Fitting a minibinder to the ribonuclease P protein

The target was the protein component of ribonuclease P from Actinomycetota: MIDSIRYRWEFAQLRSDGQYRRSGPIGLRWIRDGELPAPRVAFAIGKGVGNAVQRNRIRRRLRELLRSFDQHEQIVPGRYLFIVSQQATTSSFDDLRTHLSRLIGSE

The starting design was a 91-residue minibinder: EEEEEEEELILELIMRAFEEYENIADKFDEKSEDSGDSDSDEDARDDALLDLIILTFLLEELKKEAEGNEEEAEELKEMIDEAYDKFIFVD

Predicted structure:
Amino acid sequence: MIDSIRYRWEFAQLRSDGQYRRSGPIGLRWIRDGELPAPRVAFAIGKGVGNAVQRNRIRRRLRELLRSFDQHEQIVPGRYLFIVSQQATTSSFDDLRTHLSRLIGSE
Amino acid sequence: EEEEEEEELILELIMRAFEEYENIADKFDEKSEDSGDSDSDEDARDDALLDLIILTFLLEELKKEAEGNEEEAEELKEMIDEAYDKFIFVD
Repeated sequence: MIDSIRYRWEFAQLRSDGQYRRSGPIGLRWIRDGELPAPRVAFAIGKGVGNAVQRNRIRRRLRELLRSFDQHEQIVPGRYLFIVSQQATTSSFDDLRTHLSRLIGSE
Repeated sequence: EEEEEEEELILELIMRAFEEYENIADKFDEKSEDSGDSDSDEDARDDALLDLIILTFLLEELKKEAEGNEEEAEELKEMIDEAYDKFIFVD
């Protein structure tokens, strides 16, 4: 199960204490939280990334990939903000999977 | 009297939120127009976007506090709408 980030204090915590990574067109701010029953995620997709259809397509593909990672126990509980750049509109589904796997995988 | 002090604090927060929003929104728009030159530009853009998200949520909270003042609530709504015009935030 993947839950959603909903509150300003959660984004503030990510800003002040979160770790930052980038893989290709996707940035990630995240913080581990073993007290959470499930990962909490949010996506930031600017209008410069594409039109509404393109942005919604990227969101759906990323959510499907995250759901898959969660089903295989490959994503630990915590708060995750995924920040999507323009190059994501030309990335294949497999490329996005590889980028997300690198971002949520252990160092 | 406590009510008056809280009202002044809320007004100060609104003023600071408007100023910060304008500064961050300008930086976000500037980075959009000049994108693609450097990896450090992407980090700065990501930071600006996160700051804009945080401020948008603050504006939403202030809008709830202004529910008895329709003109102030409308001003806050316009700022919130402008923020979402620059990005689509999804959960």

All structures and outcomes here were computed, and none was measured in an experiment.

The binder laid its second helix across an arginine-rich face of the target. Binder residues L50, I53, I54 and F57 gathered around target F11, while acidic side chains along the helix formed salt bridges with target R8, R15, R22 and R29. Near the binder's C-terminus, a short strand made backbone hydrogen bonds with target F43 and I45. Each trial swapped binder residues in the working design, meaning the best so far, and was judged against it.

1. F57→Q with F89→T appeared to impair predicted binding severely. Both phenylalanines had rested against target F11, and the variant could not be placed reliably. Trading two rings for smaller, polar side chains probably stripped hydrophobic cover from that patch.

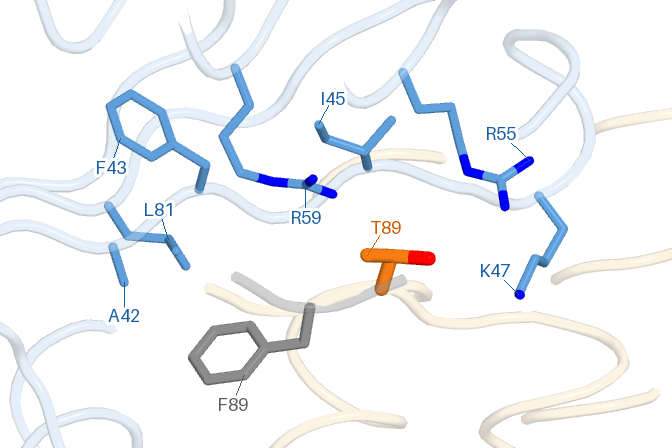
F89→T near target A42, F43 and I45, with the old side chain gray, the new one orange and target residues blue. Dashes in these pictures mark polar contacts in a single prediction; only those that persist from model to model count as bonds in the text.

2. The modelled outcome of D51→Y with I54→D was a greatly destabilized complex. Binder D51 had paired with target R15, and I54 had nestled among target R8, F11, A12 and R15. No dependable pose emerged, plausibly because a salt bridge was removed and a charge entered a greasy site.

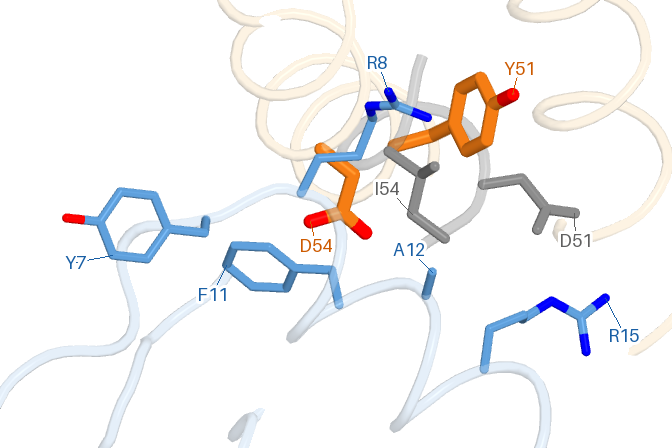
I54→D and D51→Y, with the variant laid onto the earlier design's pose, beside target R8, F11 and R15.

3. With L50→Y and I88→F, the binder was expected to bind far less tightly. Its L50 had fitted among target F11, R15, R29 and L81, and its I88 had leaned on target R55. The larger rings may not have fitted, though the pose was too uncertain to tell.

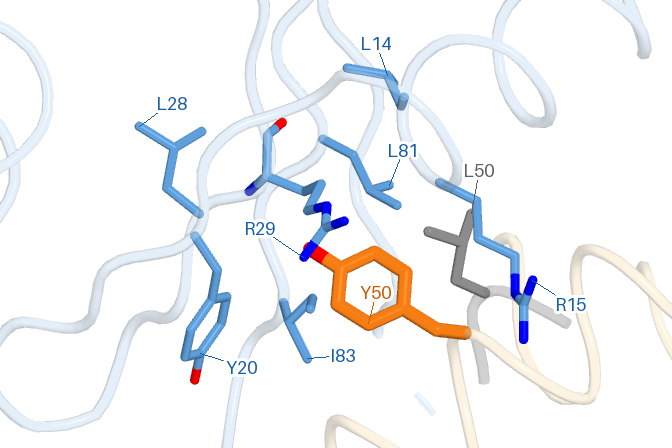
L50→Y among target R15, R29 and L81.

4. In our computational screen, D43→F with L58→W was predicted to leave binding about the same. The new rings touched the same target residues as their predecessors, Y20 and R8 respectively, so extra bulk seemed to offer little. The starting design remained the working design.

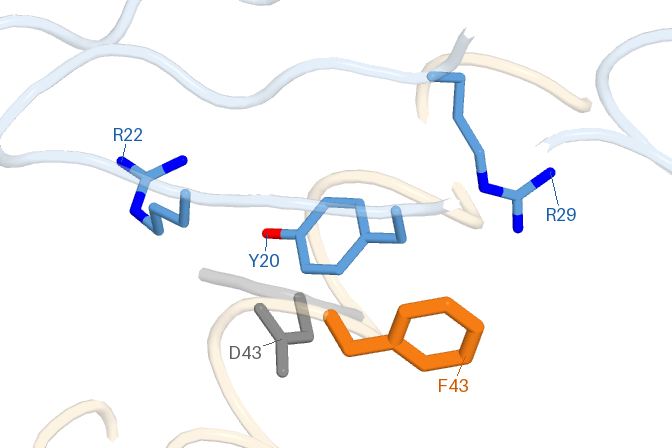
D43→F beside target Y20, R22 and R29.

5. D43→K with F89→D appeared to improve predicted binding. Binder F89 had touched target F11 and A42, whereas D89 formed salt bridges with target R55 and R59 and took over the backbone bond to target I45 from binder I88. Binder K43 stayed against target Y20, close to the like charge of target R29. The new charge pairs were a plausible source of the gain, although neither swap was tested alone. Both entered the working design.

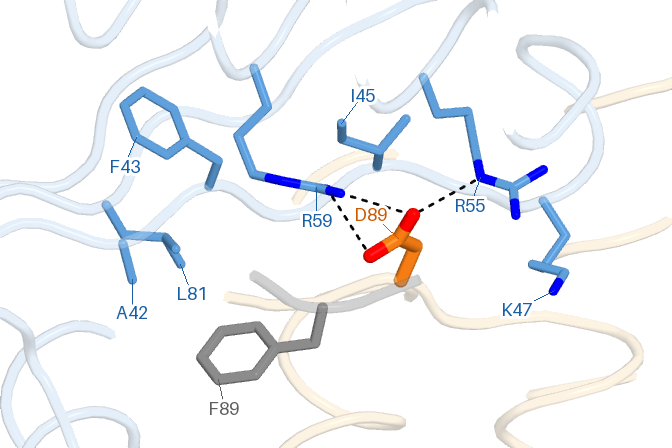
F89→D near target I45, R55 and R59.

6. The computed outcome of S32→M with D46→I was a less stable complex. Binder position 32 had no lasting target contact either way. Isoleucine at 46 still touched target Y20 and I83 but could not reproduce aspartate's hydrogen bond to Y20 or its salt bridge to target R22, a likely cause of the loss.

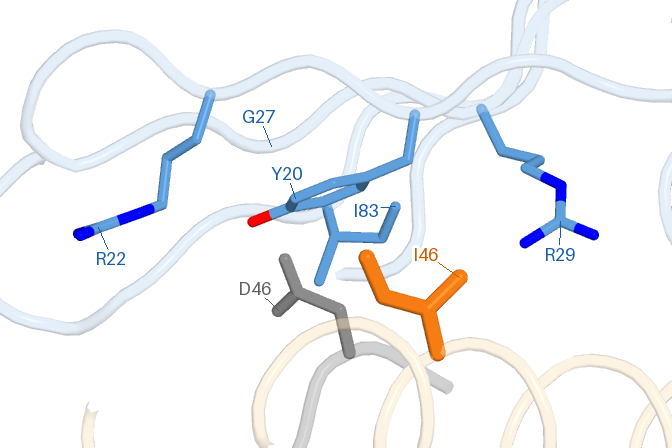
D46→I beside target Y20, R22 and I83.

7. With E42→L and D46→I, the binder was expected to bind much less tightly. Both acids had paired with target R22. The new leucine only grazed target Y20, and the isoleucine offered packing alone. Removing both charged partners of R22 may explain the steeper fall than in trial 6.

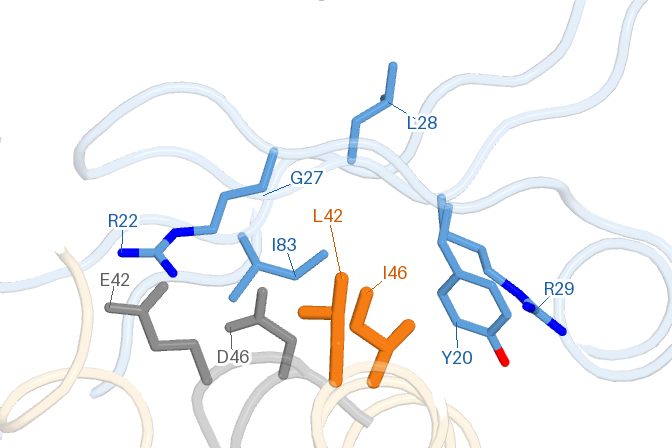
D46→I and E42→L near target Y20, R22 and R29.

8. K86→N with F87→R was predicted to weaken binding. Binder position 86 still only brushed target K47, and position 87 kept its backbone bond to that lysine. The cost may have arisen elsewhere: binder Y84 lost its hydrogen bond to K47, and binder L49 left target I45 and G46.

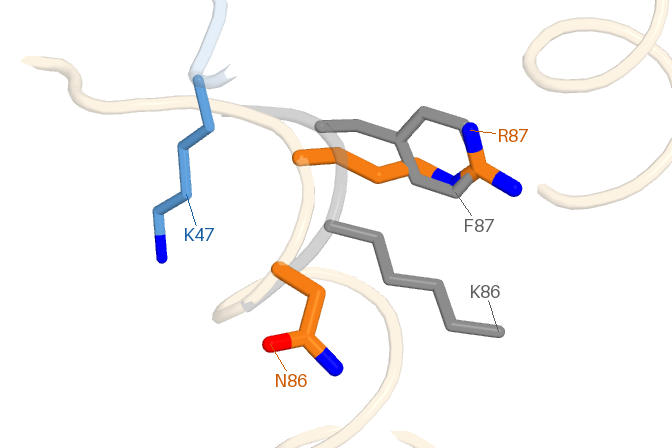
F87→R and K86→N beside target K47.

9. D46→I with F87→R appeared to impair modelled binding sharply. Binder position 46 again lost its polar links to target Y20 and R22, and this time position 87 also lost its backbone bond to target K47. Loosening two separate anchors probably compounded the damage.

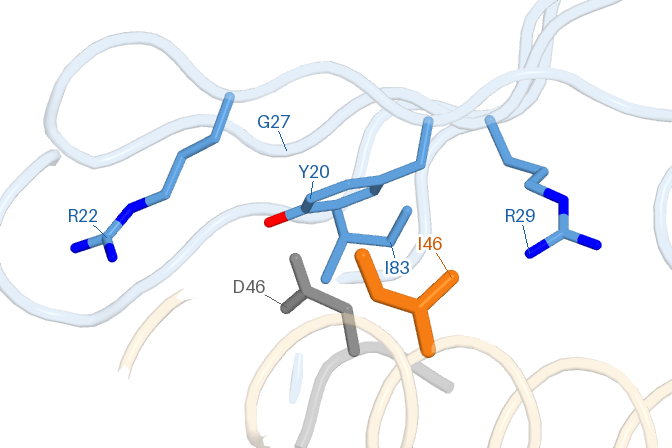
D46→I with target Y20, R22 and I83.

10. The predicted outcome of I54→E with D89→F was a far less stable complex. Glutamate at 54 lost isoleucine's contacts with target F11 and R15. The restored phenylalanine merely skimmed target F43, giving up the salt bridges to target R55 and R59. This suggested a double mismatch, with charge at a hydrophobic site and a ring where charge had been useful.

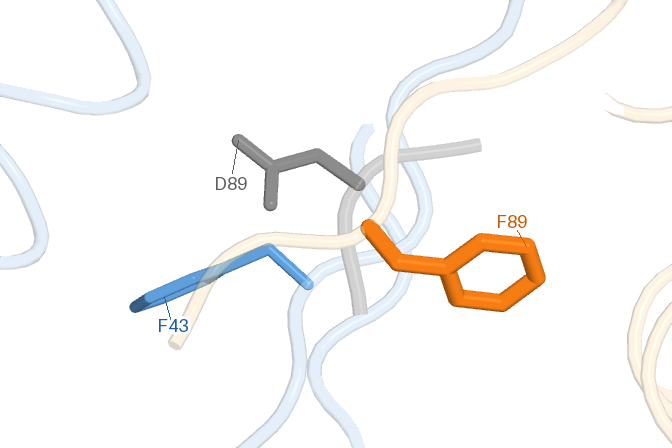
D89→F near target F43, with the old binder laid onto the new pose.

11. With I54→V and F87→W, the binder was expected to bind less tightly. Valine, one carbon smaller, still met target R8, F11 and A12 but no longer reached R15. Tryptophan preserved the backbone bond to target K47, leaving thinner packing at 54 as one possible explanation.

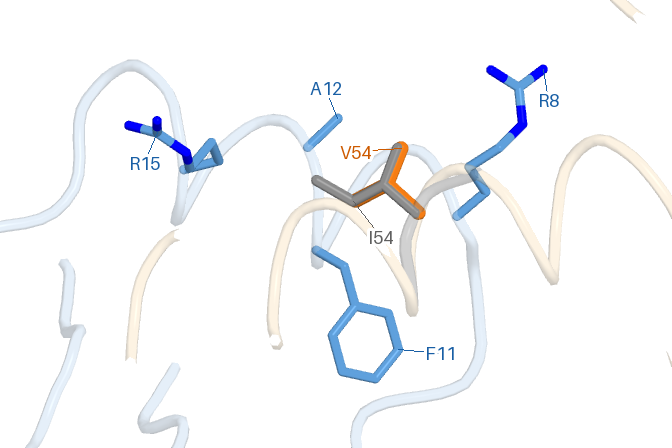
I54→V among target R8, F11, A12 and R15.

12. In the screen, E42→G with I88→V was predicted to weaken binding. Glycine removed a salt bridge to target R22 and may also have loosened the helix. Binder I88 had made only glancing contacts, and although valine settled against target A44, that apparently did not compensate.

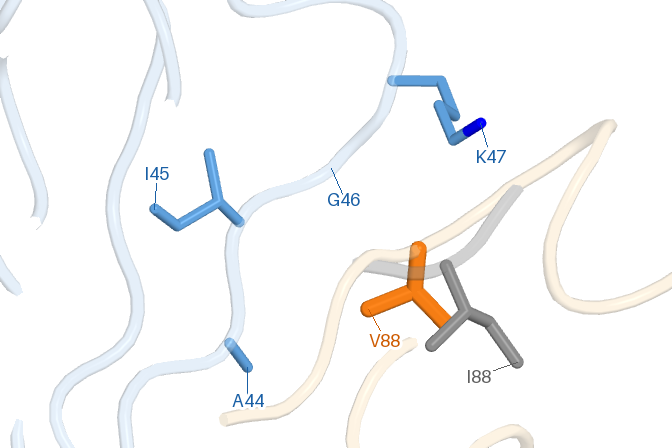
I88→V beside target A44, I45 and K47.

13. K43→E with F87→L appeared to impair predicted binding. Glutamate turned the like-charge encounter with target R29 into a salt bridge, and leucine kept the backbone bond to target K47. Binder D89 lost its packing against target R55, but the contacts did not clearly explain the result.

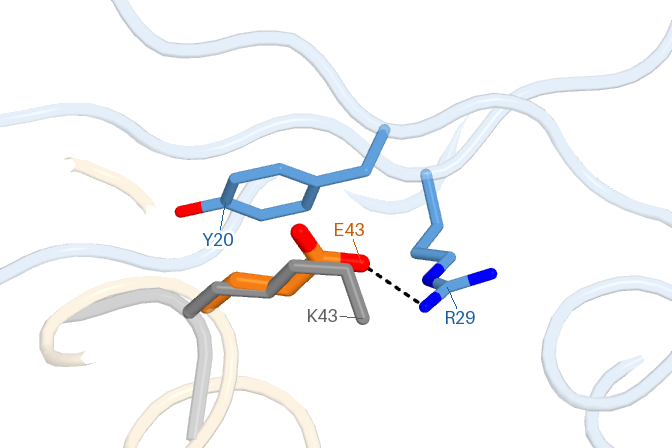
K43→E beside target Y20 and R29.

14. The modelled outcome of E61→D with K86→W was a destabilized complex. The shorter acid retained its salt bridge to target R8 but no longer lay against it, while tryptophan, like the lysine before it, scarcely met target K47. Reduced packing, also seen at binder L49 and D51, may have been responsible.

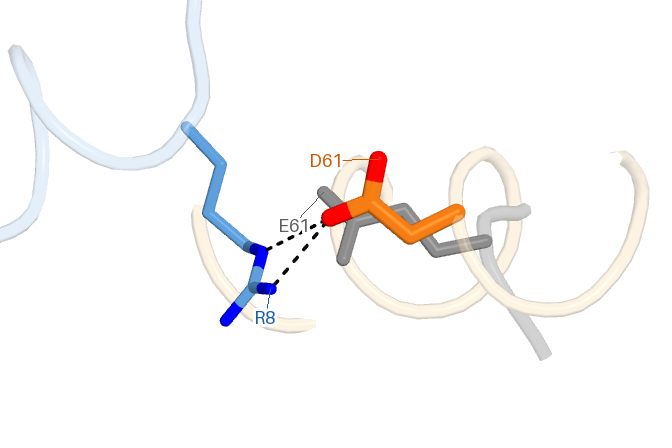
E61→D beside target R8.

15. With D46→M and F87→Y, the binder was expected to bind far less tightly. Methionine touched target Y20, G27 and I83 without aspartate's polar bonds, and binder E42 lost its salt bridge to target R22. Tyrosine lost the backbone bond to target K47. As in trial 9, two anchors seemed to have slipped together.

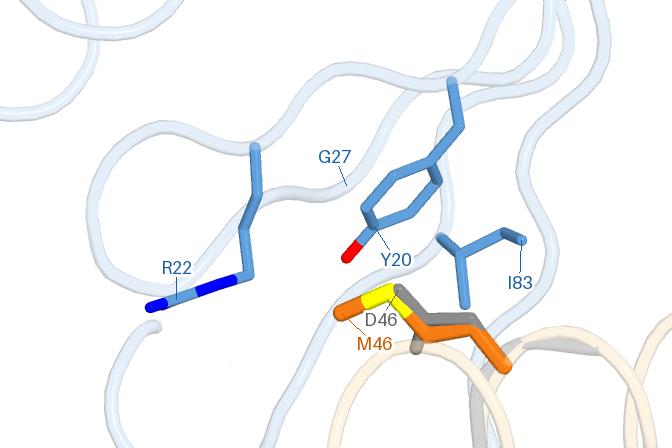
D46→M among target Y20, R22, G27 and I83.

16. D46→E with D89→E was predicted to weaken binding. Both longer acids kept their hydrogen bonds and salt bridges, but E46 no longer packed against target Y20, nor E89 against target I45. Side-chain length, as well as charge, seemed to matter at one or both sites.

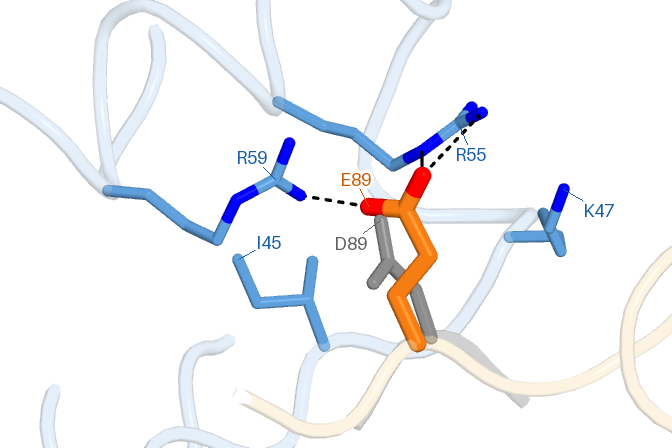
D89→E near target I45, R55 and R59.

17. I53→L with D91→K appeared to impair computed binding. Leucine maintained the contact with target F11. Lysine kept the backbone bond to target F43, but a hydrogen bond from its backbone replaced the salt bridge to target R63. A positive side chain beside target R59 and R63 was probably unwelcome.

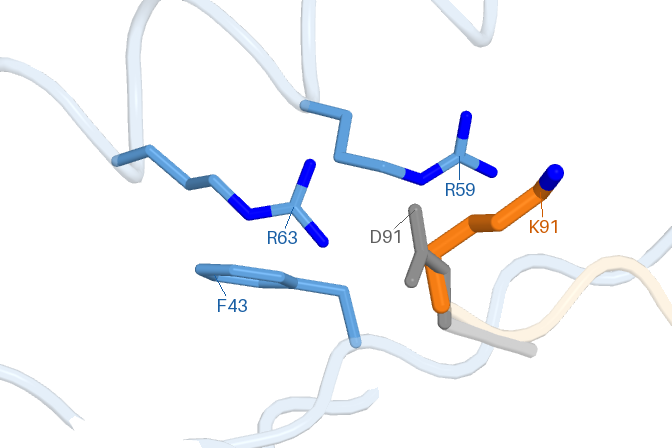
D91→K near target F43, R59 and R63.

18. The predicted outcome of F87→R with D91→N was a far more stable complex. Arginine kept the backbone bond to target K47. Asparagine gave up the salt bridge to target R63 but hydrogen-bonded to the backbone of target I5, while its own backbone bonded to target F43, R59 and R63. Since F87→R had featured in two losing pairs, this network was the likelier explanation, though it was never tested alone. Both swaps were kept.

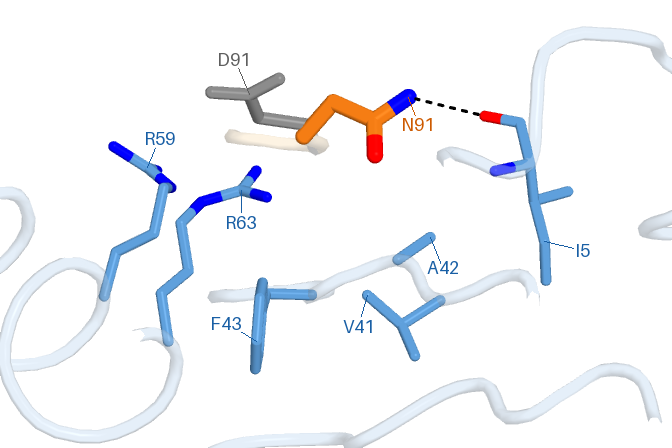
D91→N among target I5, F43, R59 and R63.

The best design came from trial 18. It carried D43→K, F87→R, F89→D and D91→N, and was predicted to bind far more strongly than the start: EEEEEEEELILELIMRAFEEYENIADKFDEKSEDSGDSDSDEKARDDALLDLIILTFLLEELKKEAEGNEEEAEELKEMIDEAYDKRIDVN

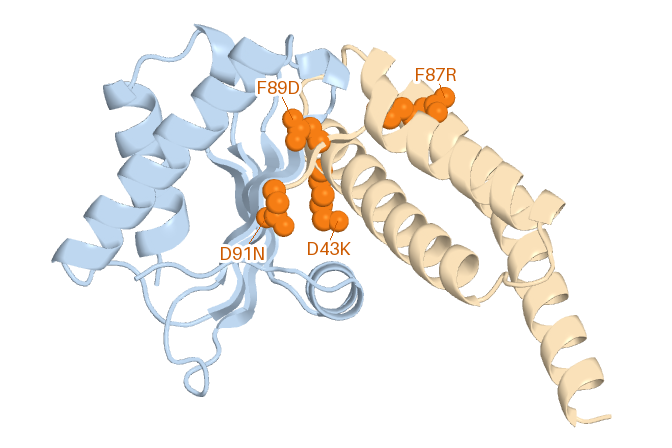
The final complex, with the target pale blue, the binder pale orange and side chains that differ from the start as orange spheres.

For this target, the predictions favored a hydrophobic helix face flanked by acids. Binder L50, I53, I54 and F57, joined by V90, covered target F11. Binder E42 and D46 paired with target R22, D47 and D51 with target R15, and E61 with target R8. Aspartate looked especially well suited to position 46, where it also hydrogen-bonded to target Y20 and every pair of swaps that replaced it fared worse.

At the binder's tail, the predictions favored backbone bonds to target F43, I45 and K47, a short acid at 89 facing target R55 and R59, and a neutral amide at 91 reaching target I5. Because swaps always came in pairs, these preferences remained inferences. The changes to avoid appeared to be polar or oversized residues in the hydrophobic patch, loss of the acids facing target R22, changes in the length of well-fitted side chains, and a lysine at the binder's tip.